A glutamate on a loop is the most distinctive residue of this site on the DUF3168 domain-containing protein from Pandoraea. Its charged side chain lies beside a helix that offers mostly small residues, including proline, threonine, glycine and alanine. The binder is a nanobody (VHH) modelled across this surface.

Target sequence: MIEPLITGALAGIASGRVFNATAPANAQRPYAIFQKVGGQDASSLDGLAERMNARVQFVVWANTAKEAATVMRQVMVSLCGDELKGVPVGAPVGLHEPDTDWYGERLDISFWFTP

Starting nanobody sequence: EVQLVESGGGLVQPGGSLRLSCAASGFTFKDLDHIHWVRRAPGKGEELVARIYLKWGLTYYADSVKGRFTISADISKNTAYLQMNSLRVEDTAVYYCARVDVYKDSDGSYVPEIHWGQGTLVTVSS

Co-folded model of the target and the binder:
Amino acid sequence: MIEPLITGALAGIASGRVFNATAPANAQRPYAIFQKVGGQDASSLDGLAERMNARVQFVVWANTAKEAATVMRQVMVSLCGDELKGVPVGAPVGLHEPDTDWYGERLDISFWFTP
Amino acid sequence: EVQLVESGGGLVQPGGSLRLSCAASGFTFKDLDHIHWVRRAPGKGEELVARIYLKWGLTYYADSVKGRFTISADISKNTAYLQMNSLRVEDTAVYYCARVDVYKDSDGSYVPEIHWGQGTLVTVSS
């Protein structure tokens, strides 16, 4: 499963406020949430290994747009290198919640990994 | 009592080297753990400097330190290290290590358990 590797890899970001699926109601900003939004099991052609694909959506919430972008960059740099080889799906999209005046960034990252 | 104790910080001239250590007490590093080095410079936020996943020795480095810093760990000695070479003034910061254990909660979600050290100061100046 890719989720525990993501959790462990991101723990040094946003003071460890990285949540799978939902954040606590009173989570301090900045924080990140991630959720697997797609993926498929890929069988090996030779039957010796099984690769898995996961598309994971990341959302960062912060007090400013600059802070949200900074944390999302940290997420991308942490996950898209040689360790996990994540591939961003497009570019991060800026978010603003008018009721709370929170700023966010959203990005899907695609992973291929062998258990 | 669970503790991580950093050591090896100090004052060094630009171009110099330091080796930071992070020793665990009250628990042992396990191969499924991640070890992070995070730094905080005056007036700046936290920066993840380096990370190692102990099972496979897979490493991550921030662009600002690639080629100059090396993270390692010795599970048998219960200690992680950060070798810092070619130090620059902008490397001045308090350096913290963190051990991250990931567990699955009752809802099936993966949750990190993080143990932070107290930090060790690195000052790079002439």

All structures and binding effects described here are computed, and none comes from experiment. Residues are numbered sequentially along each chain, without an antibody numbering scheme. In the starting model, binder His36 in CDR1 hydrogen-bonds to the backbone of target Gly8 and Gly12, and framework Glu46 bonds to target Ser15. CDR2 faces the glutamate, Glu83, along with target Val77 and Ser78, while CDR3 follows the target helix from Glu3 to Ala11 and reaches Asn20. Each round mutates the best design so far, called the parent, and is judged against it.

The first round makes R51S in CDR2. Binder Arg51 forms a salt bridge with target Glu83, rests against Ala9, and hydrogen-bonds to the Ser78 side chain and to the backbone of Ala9 and Ser78. The mutation is predicted to destabilize the complex. No reliable pose emerges, but serine is presumably too short to link these groups, and it has no charge to pair with the glutamate.

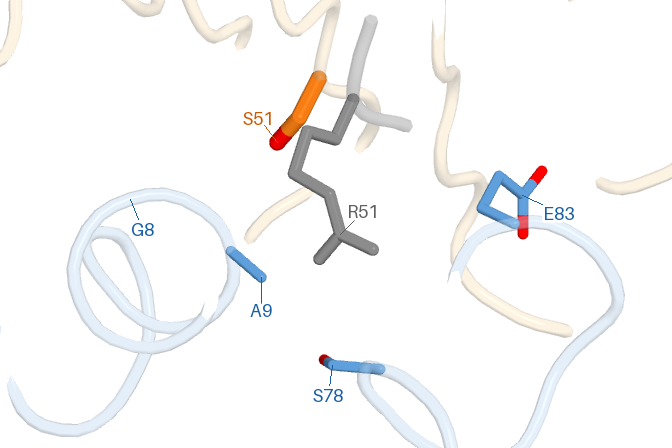
R51S beside target Gly8, Ala9, Ser78 and Glu83, with the old side chain in gray, the new one in orange and target residues in blue. Here and below, any dashes link polar atoms that lie close in one sampled model; some don't hold up in repeat predictions, and the text doesn't count them.

Round two introduces S109N in CDR3, where the serine lies against Asn20 in a target loop. This variant comes out ahead in the prediction and becomes the parent. Binder Asn109 touches the same residue, so the gain may reflect a slightly longer side chain whose amide fits more closely against a polar neighbour.

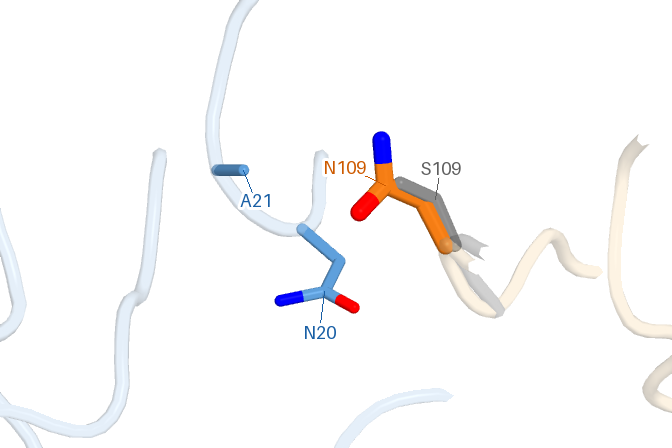
S109N with target Asn20 and Ala21.

In round three, R51E replaces the arginine that links target Ala9, Ser78 and Glu83. The calculation strongly disfavors it, and the variant cannot be placed on the target with confidence. Glutamate cannot donate the arginine's hydrogen bonds and would bring a negative charge near Glu83, a repulsion that could add to the losses inferred for serine.

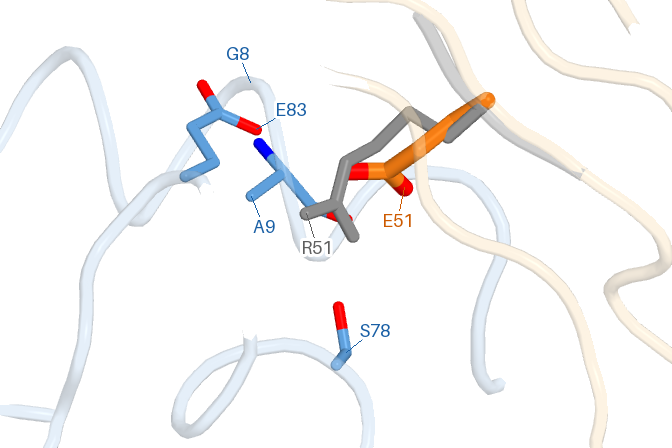
R51E laid onto the parent's pose, with target Gly8, Ala9, Ser78 and Glu83.

Round four tests V100Y at a CDR3 position that contacts Ala11 on the target helix. The mutation is expected to reduce affinity sharply. Its binding geometry is left unresolved, though crowding is a plausible cause: where valine already reaches an alanine methyl group, a tyrosine ring would tend to push the two proteins apart.

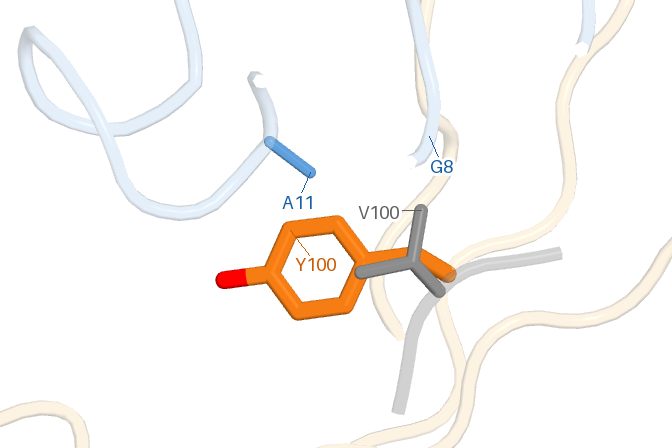
V100Y with target Gly8 and Ala11.

Two CDR3 mutations, Y110W and V111T, enter together in round five. Binder Tyr110 leans on target Glu3 and Pro4 and bonds through its backbone to Asn20, while binder Val111 only grazes target Thr7. The pair is computed to be favorable, and both are carried forward. Trp110 keeps the tyrosine's contacts, extends to target Met1 and adds a backbone hydrogen bond to Thr7. Thr111 remains peripheral, and framework Leu48 now meets target Gly12. The broader indole probably covers the start of the helix better, although the two mutations cannot be credited separately.

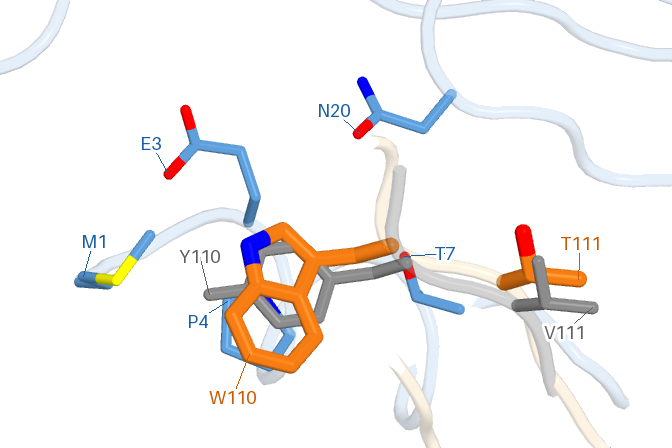
Y110W and V111T with target Met1, Glu3, Pro4, Thr7 and Asn20.

Round six moves to CDR1 with H34F. In the current parent, binder His34 sits over target Gly8 and Ala9, and it both touches and hydrogen-bonds to Glu83. The variant falls behind in the prediction. Phe34 still covers Gly8 and Ala9 and reaches target Leu5, but it leaves Glu83, as does binder Tyr53, and the bond from binder Trp110 to target Thr7 disappears. Added nonpolar contact apparently does not compensate for a ring that cannot donate a hydrogen bond to the carboxylate.

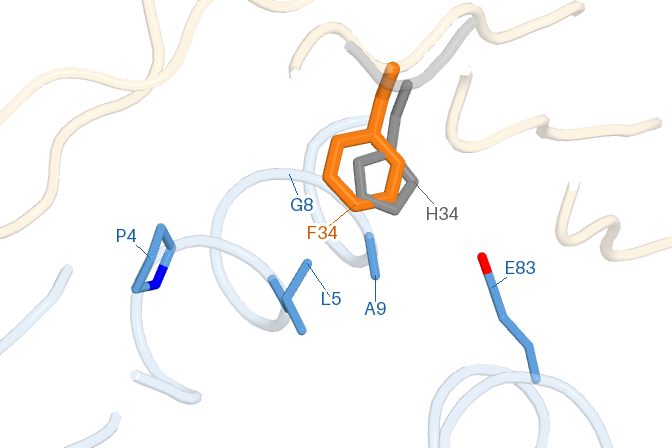
H34F with target Pro4, Leu5, Gly8, Ala9 and Glu83.

The seventh round, I114V, shortens a CDR3 side chain that rests on target Ala11. It is computed to be unfavorable. Val114 scarcely reaches the alanine, and binder Leu48 loses its contact with target Gly12. Because these target residues project so little, the binder probably has to supply the reach, and a single carbon can matter.

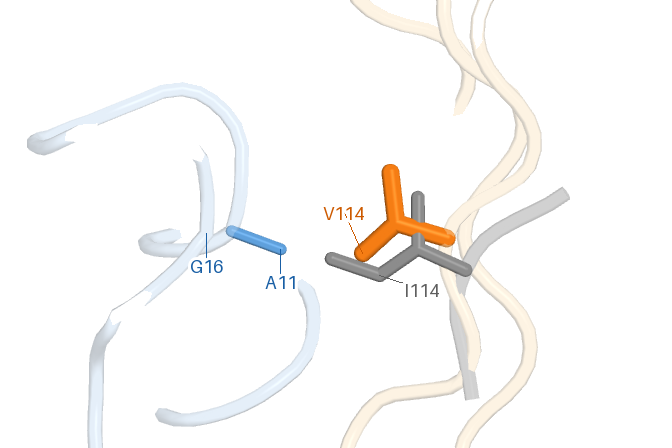
I114V with target Ala11 and Gly16.

In round eight, N109Q lengthens the binder amide that lies against target Asn20. Affinity is expected to fall. Gln109 still touches Asn20, but the backbone of neighbouring Trp110 no longer bonds to target Thr7, suggesting that the extra methylene shifts the loop. With serine and glutamine both ranking below it, asparagine seems to have the most suitable length.

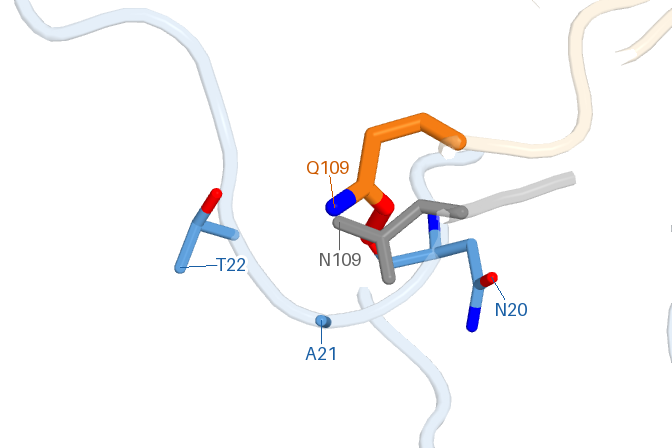
N109Q with target Asn20, Ala21 and Thr22.

Round nine combines N109T and W110Q. Binder Asn109 contacts target Asn20, and Trp110 covers target Met1, Glu3 and Pro4 while its backbone bonds to Thr7 and Asn20. Together the mutations are predicted to destabilize the complex severely. There is no dependable pose from which to read new contacts. Loss of the aromatic surface is a reasonable explanation, but the threonine may contribute too.

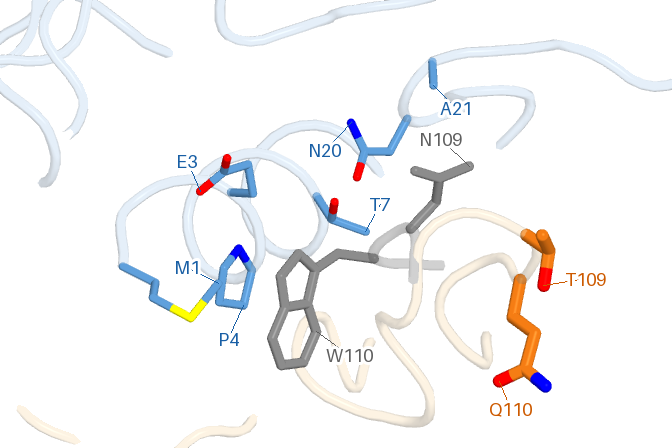
N109T and W110Q laid onto the parent's pose, with target Met1, Glu3, Pro4, Thr7, Asn20 and Ala21.

Round ten makes H34I, replacing the CDR1 histidine that spans target Gly8, Ala9 and Glu83. This variant comes out far behind in the prediction. Ile34 retains only Gly8, and the binder also loses the Leu48 contact with Gly12 and the Trp110 bond to Thr7. These losses come with gains in CDR2, where Tyr53 bonds to the backbone of target Leu5 and Ala9 and Trp56 touches Leu5. Like phenylalanine, isoleucine cannot bond to Glu83, and its branched shape may lie less comfortably on the helix than either flat ring.

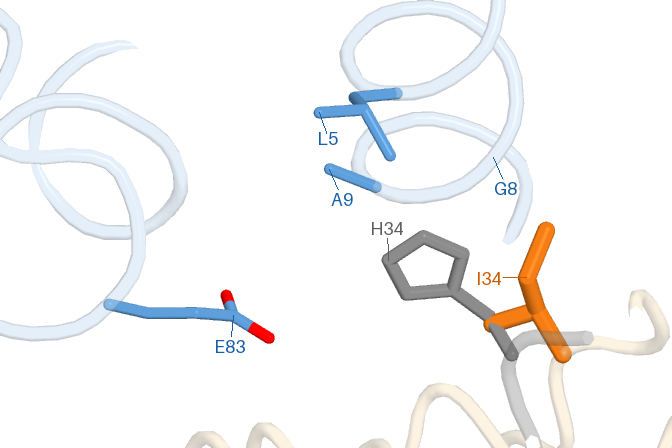
H34I with target Leu5, Gly8, Ala9 and Glu83.

The mutation in round eleven is P112Q, at a CDR3 proline that touches target Thr7. It is disfavored by the calculation. Gln112 keeps that contact, and elsewhere binder Trp56 meets target Leu5, binder Tyr60 meets Glu83, and binder Lys66 forms a salt bridge with target Asp82. However, binder His34 loses its hold on Ala9 and Glu83, including the hydrogen bond. Proline may restrain CDR3 in a shape that seats the rest of the nanobody well.

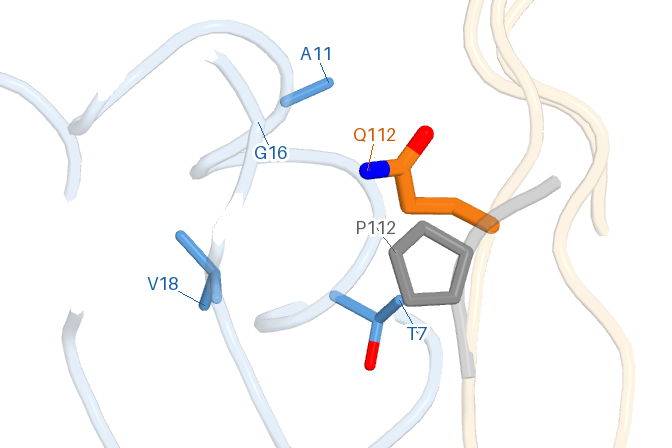
P112Q with target Thr7, Ala11, Gly16 and Val18.

Round twelve tests W110L alone, exchanging the indole that covers target Met1, Glu3 and Pro4 for an aliphatic side chain. A large reduction in affinity is expected, and the model settles on no trustworthy arrangement. Since leucine is also hydrophobic, this position seems to need the breadth of an aromatic ring, a shape that commonly stacks well against proline.

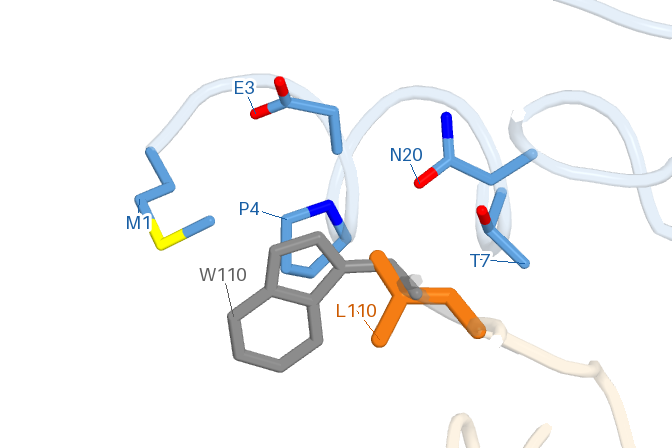
W110L with target Met1, Glu3, Pro4, Thr7 and Asn20.

In round thirteen, V102I adds one carbon to a CDR3 valine lying against target Pro4 and Thr7. The change is computed to be highly unfavorable. The pose is uncertain, so no contacts explain so large an effect. The valine may already fill the available space against the helix.

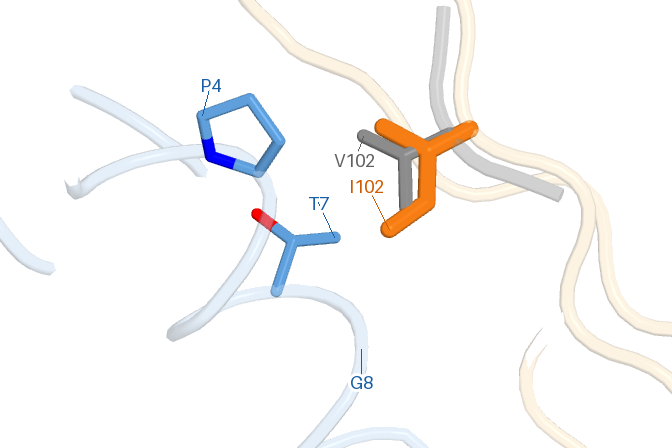
V102I with target Pro4, Thr7 and Gly8.

Round fourteen makes Y53L in CDR2, where the tyrosine touches target Leu5 and Glu83. The variant comes out about level in the prediction, and the parent is retained. Leu53 keeps Glu83 and gives up Leu5, which suggests that neither the ring nor that contact contributes much here.

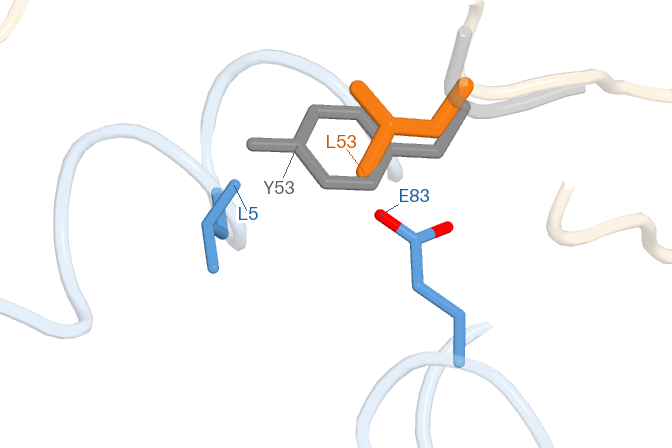
Y53L with target Leu5 and Glu83.

Nearby in CDR2, round fifteen introduces L58S at a leucine that rests against target Glu83. The mutation is predicted to stabilize the complex and passes into the parent. Ser58 stays in contact with Glu83 and hydrogen-bonds to it, while binder Trp56 settles against target Leu5 and Glu83. The benefit could come from the hydroxyl, from removing nonpolar bulk beside a charged group, or from both.

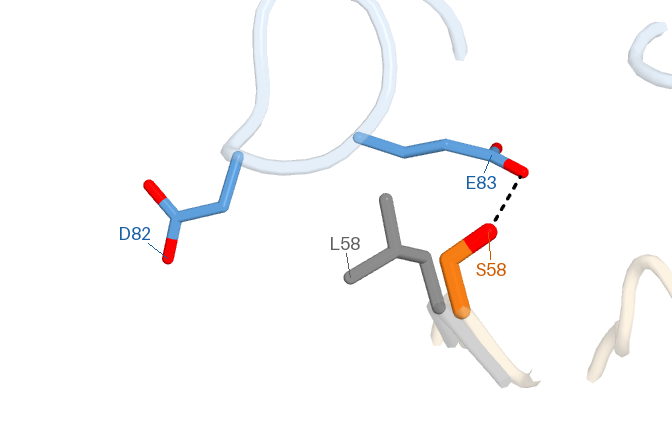
L58S with target Asp82 and Glu83.

Round sixteen brings together Y53F, W110Y and I114L. In this parent, binder Tyr53 touches target Leu5, Trp110 covers target Met1, Glu3 and Pro4, and Ile114 lies against target Gly16. The calculation disfavors the combination. Phe53 shifts to Glu83 and Leu114 to Ala11, while Tyr110 lacks the Met1 contact and the bond to Thr7. Binder His36 loses its contacts with target Ala9 and Ala11 and its bond to Gly12. New contacts from binder Ser58 to Asp82 and Pro112 to Ala11, and a salt bridge from binder Asp63 to target Arg73, apparently do not compensate. The result fits a preference for tryptophan at position 110, but any of the three mutations could be responsible.

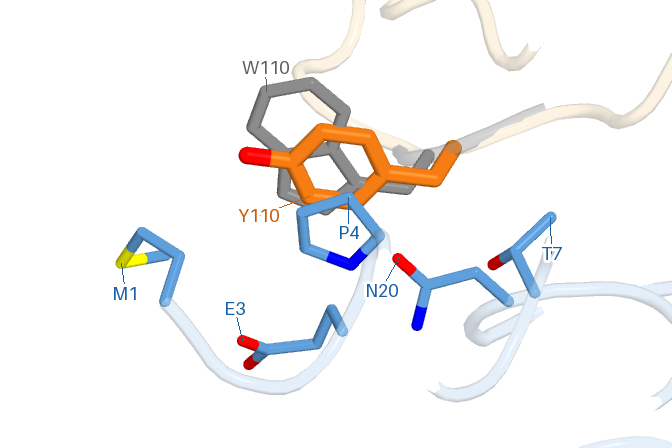
W110Y with target Met1, Glu3, Pro4, Thr7 and Asn20.

Round seventeen combines W56Y and S58V in CDR2 with D101A in CDR3. Binder Trp56 touches target Leu5 and Glu83, Ser58 hydrogen-bonds to Glu83, and Asp101 has no persistent partner on the target. The set is favored by the calculation, and all three are kept. Val58 lies against target Asp82 and Glu83 without the hydrogen bond, and neither Tyr56 nor Ala101 makes a lasting contact, so the contacts do not readily explain the gain. Compactness may matter more than polarity at position 58, or the other mutations may act through loop conformation.

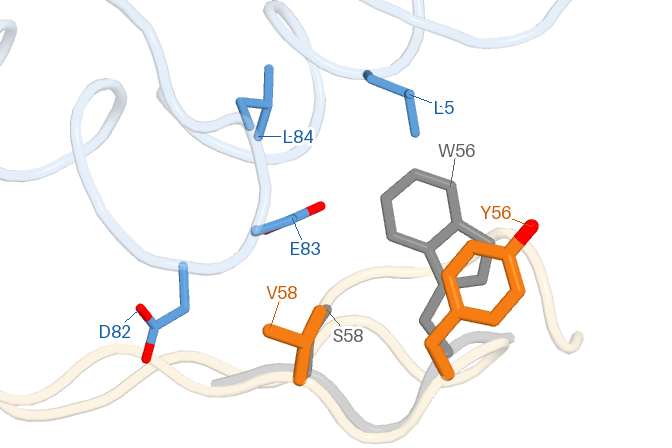
S58V and W56Y with target Leu5, Asp82, Glu83 and Leu84.

This variant is the best of the series. It carries W56Y, L58V, D101A, S109N, Y110W and V111T relative to the start, comes out far ahead of it in the prediction, and has a confidently modelled interface.

Final nanobody sequence: EVQLVESGGGLVQPGGSLRLSCAASGFTFKDLDHIHWVRRAPGKGEELVARIYLKYGVTYYADSVKGRFTISADISKNTAYLQMNSLRVEDTAVYYCARVAVYKDSDGNWTPEIHWGQGTLVTVSS

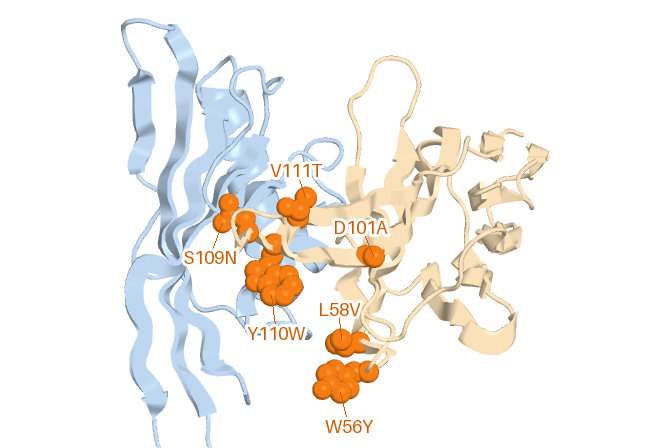
The whole final complex, with the target in pale blue, the binder in pale orange and the side chains that differ from the start as orange spheres.

The predictions favor a binder that meets target Glu83 with specific polar partners: a long, positive arginine at position 51, which also bonds to target Ala9 and Ser78, and a histidine at 34, whose ring lies on the helix while bonding to the glutamate. Binder His36, Glu46 and Tyr60 support the modelled interface as well, although no alternatives to them are tested. Along the target helix, the calculation prefers closely fitted nonpolar residues, namely valines at binder positions 100 and 102, proline at 112 and isoleucine at 114. It also favors a broad aromatic ring at 110, apparently best supplied by tryptophan, over target Glu3 and Pro4, and an asparagine at 109, which in the final model bonds to the backbone of target Asn20.

There seems to be more latitude at binder position 53, which accepts leucine, and at 58, where compact serine and valine both appear in favored designs. The changes to avoid, according to these predictions, are a short or acidic residue at 51, a nonpolar one at 34, added bulk at 100 or 102, a longer amide at 109, loss of the ring at 110 or of the proline at 112, and a shorter side chain at 114.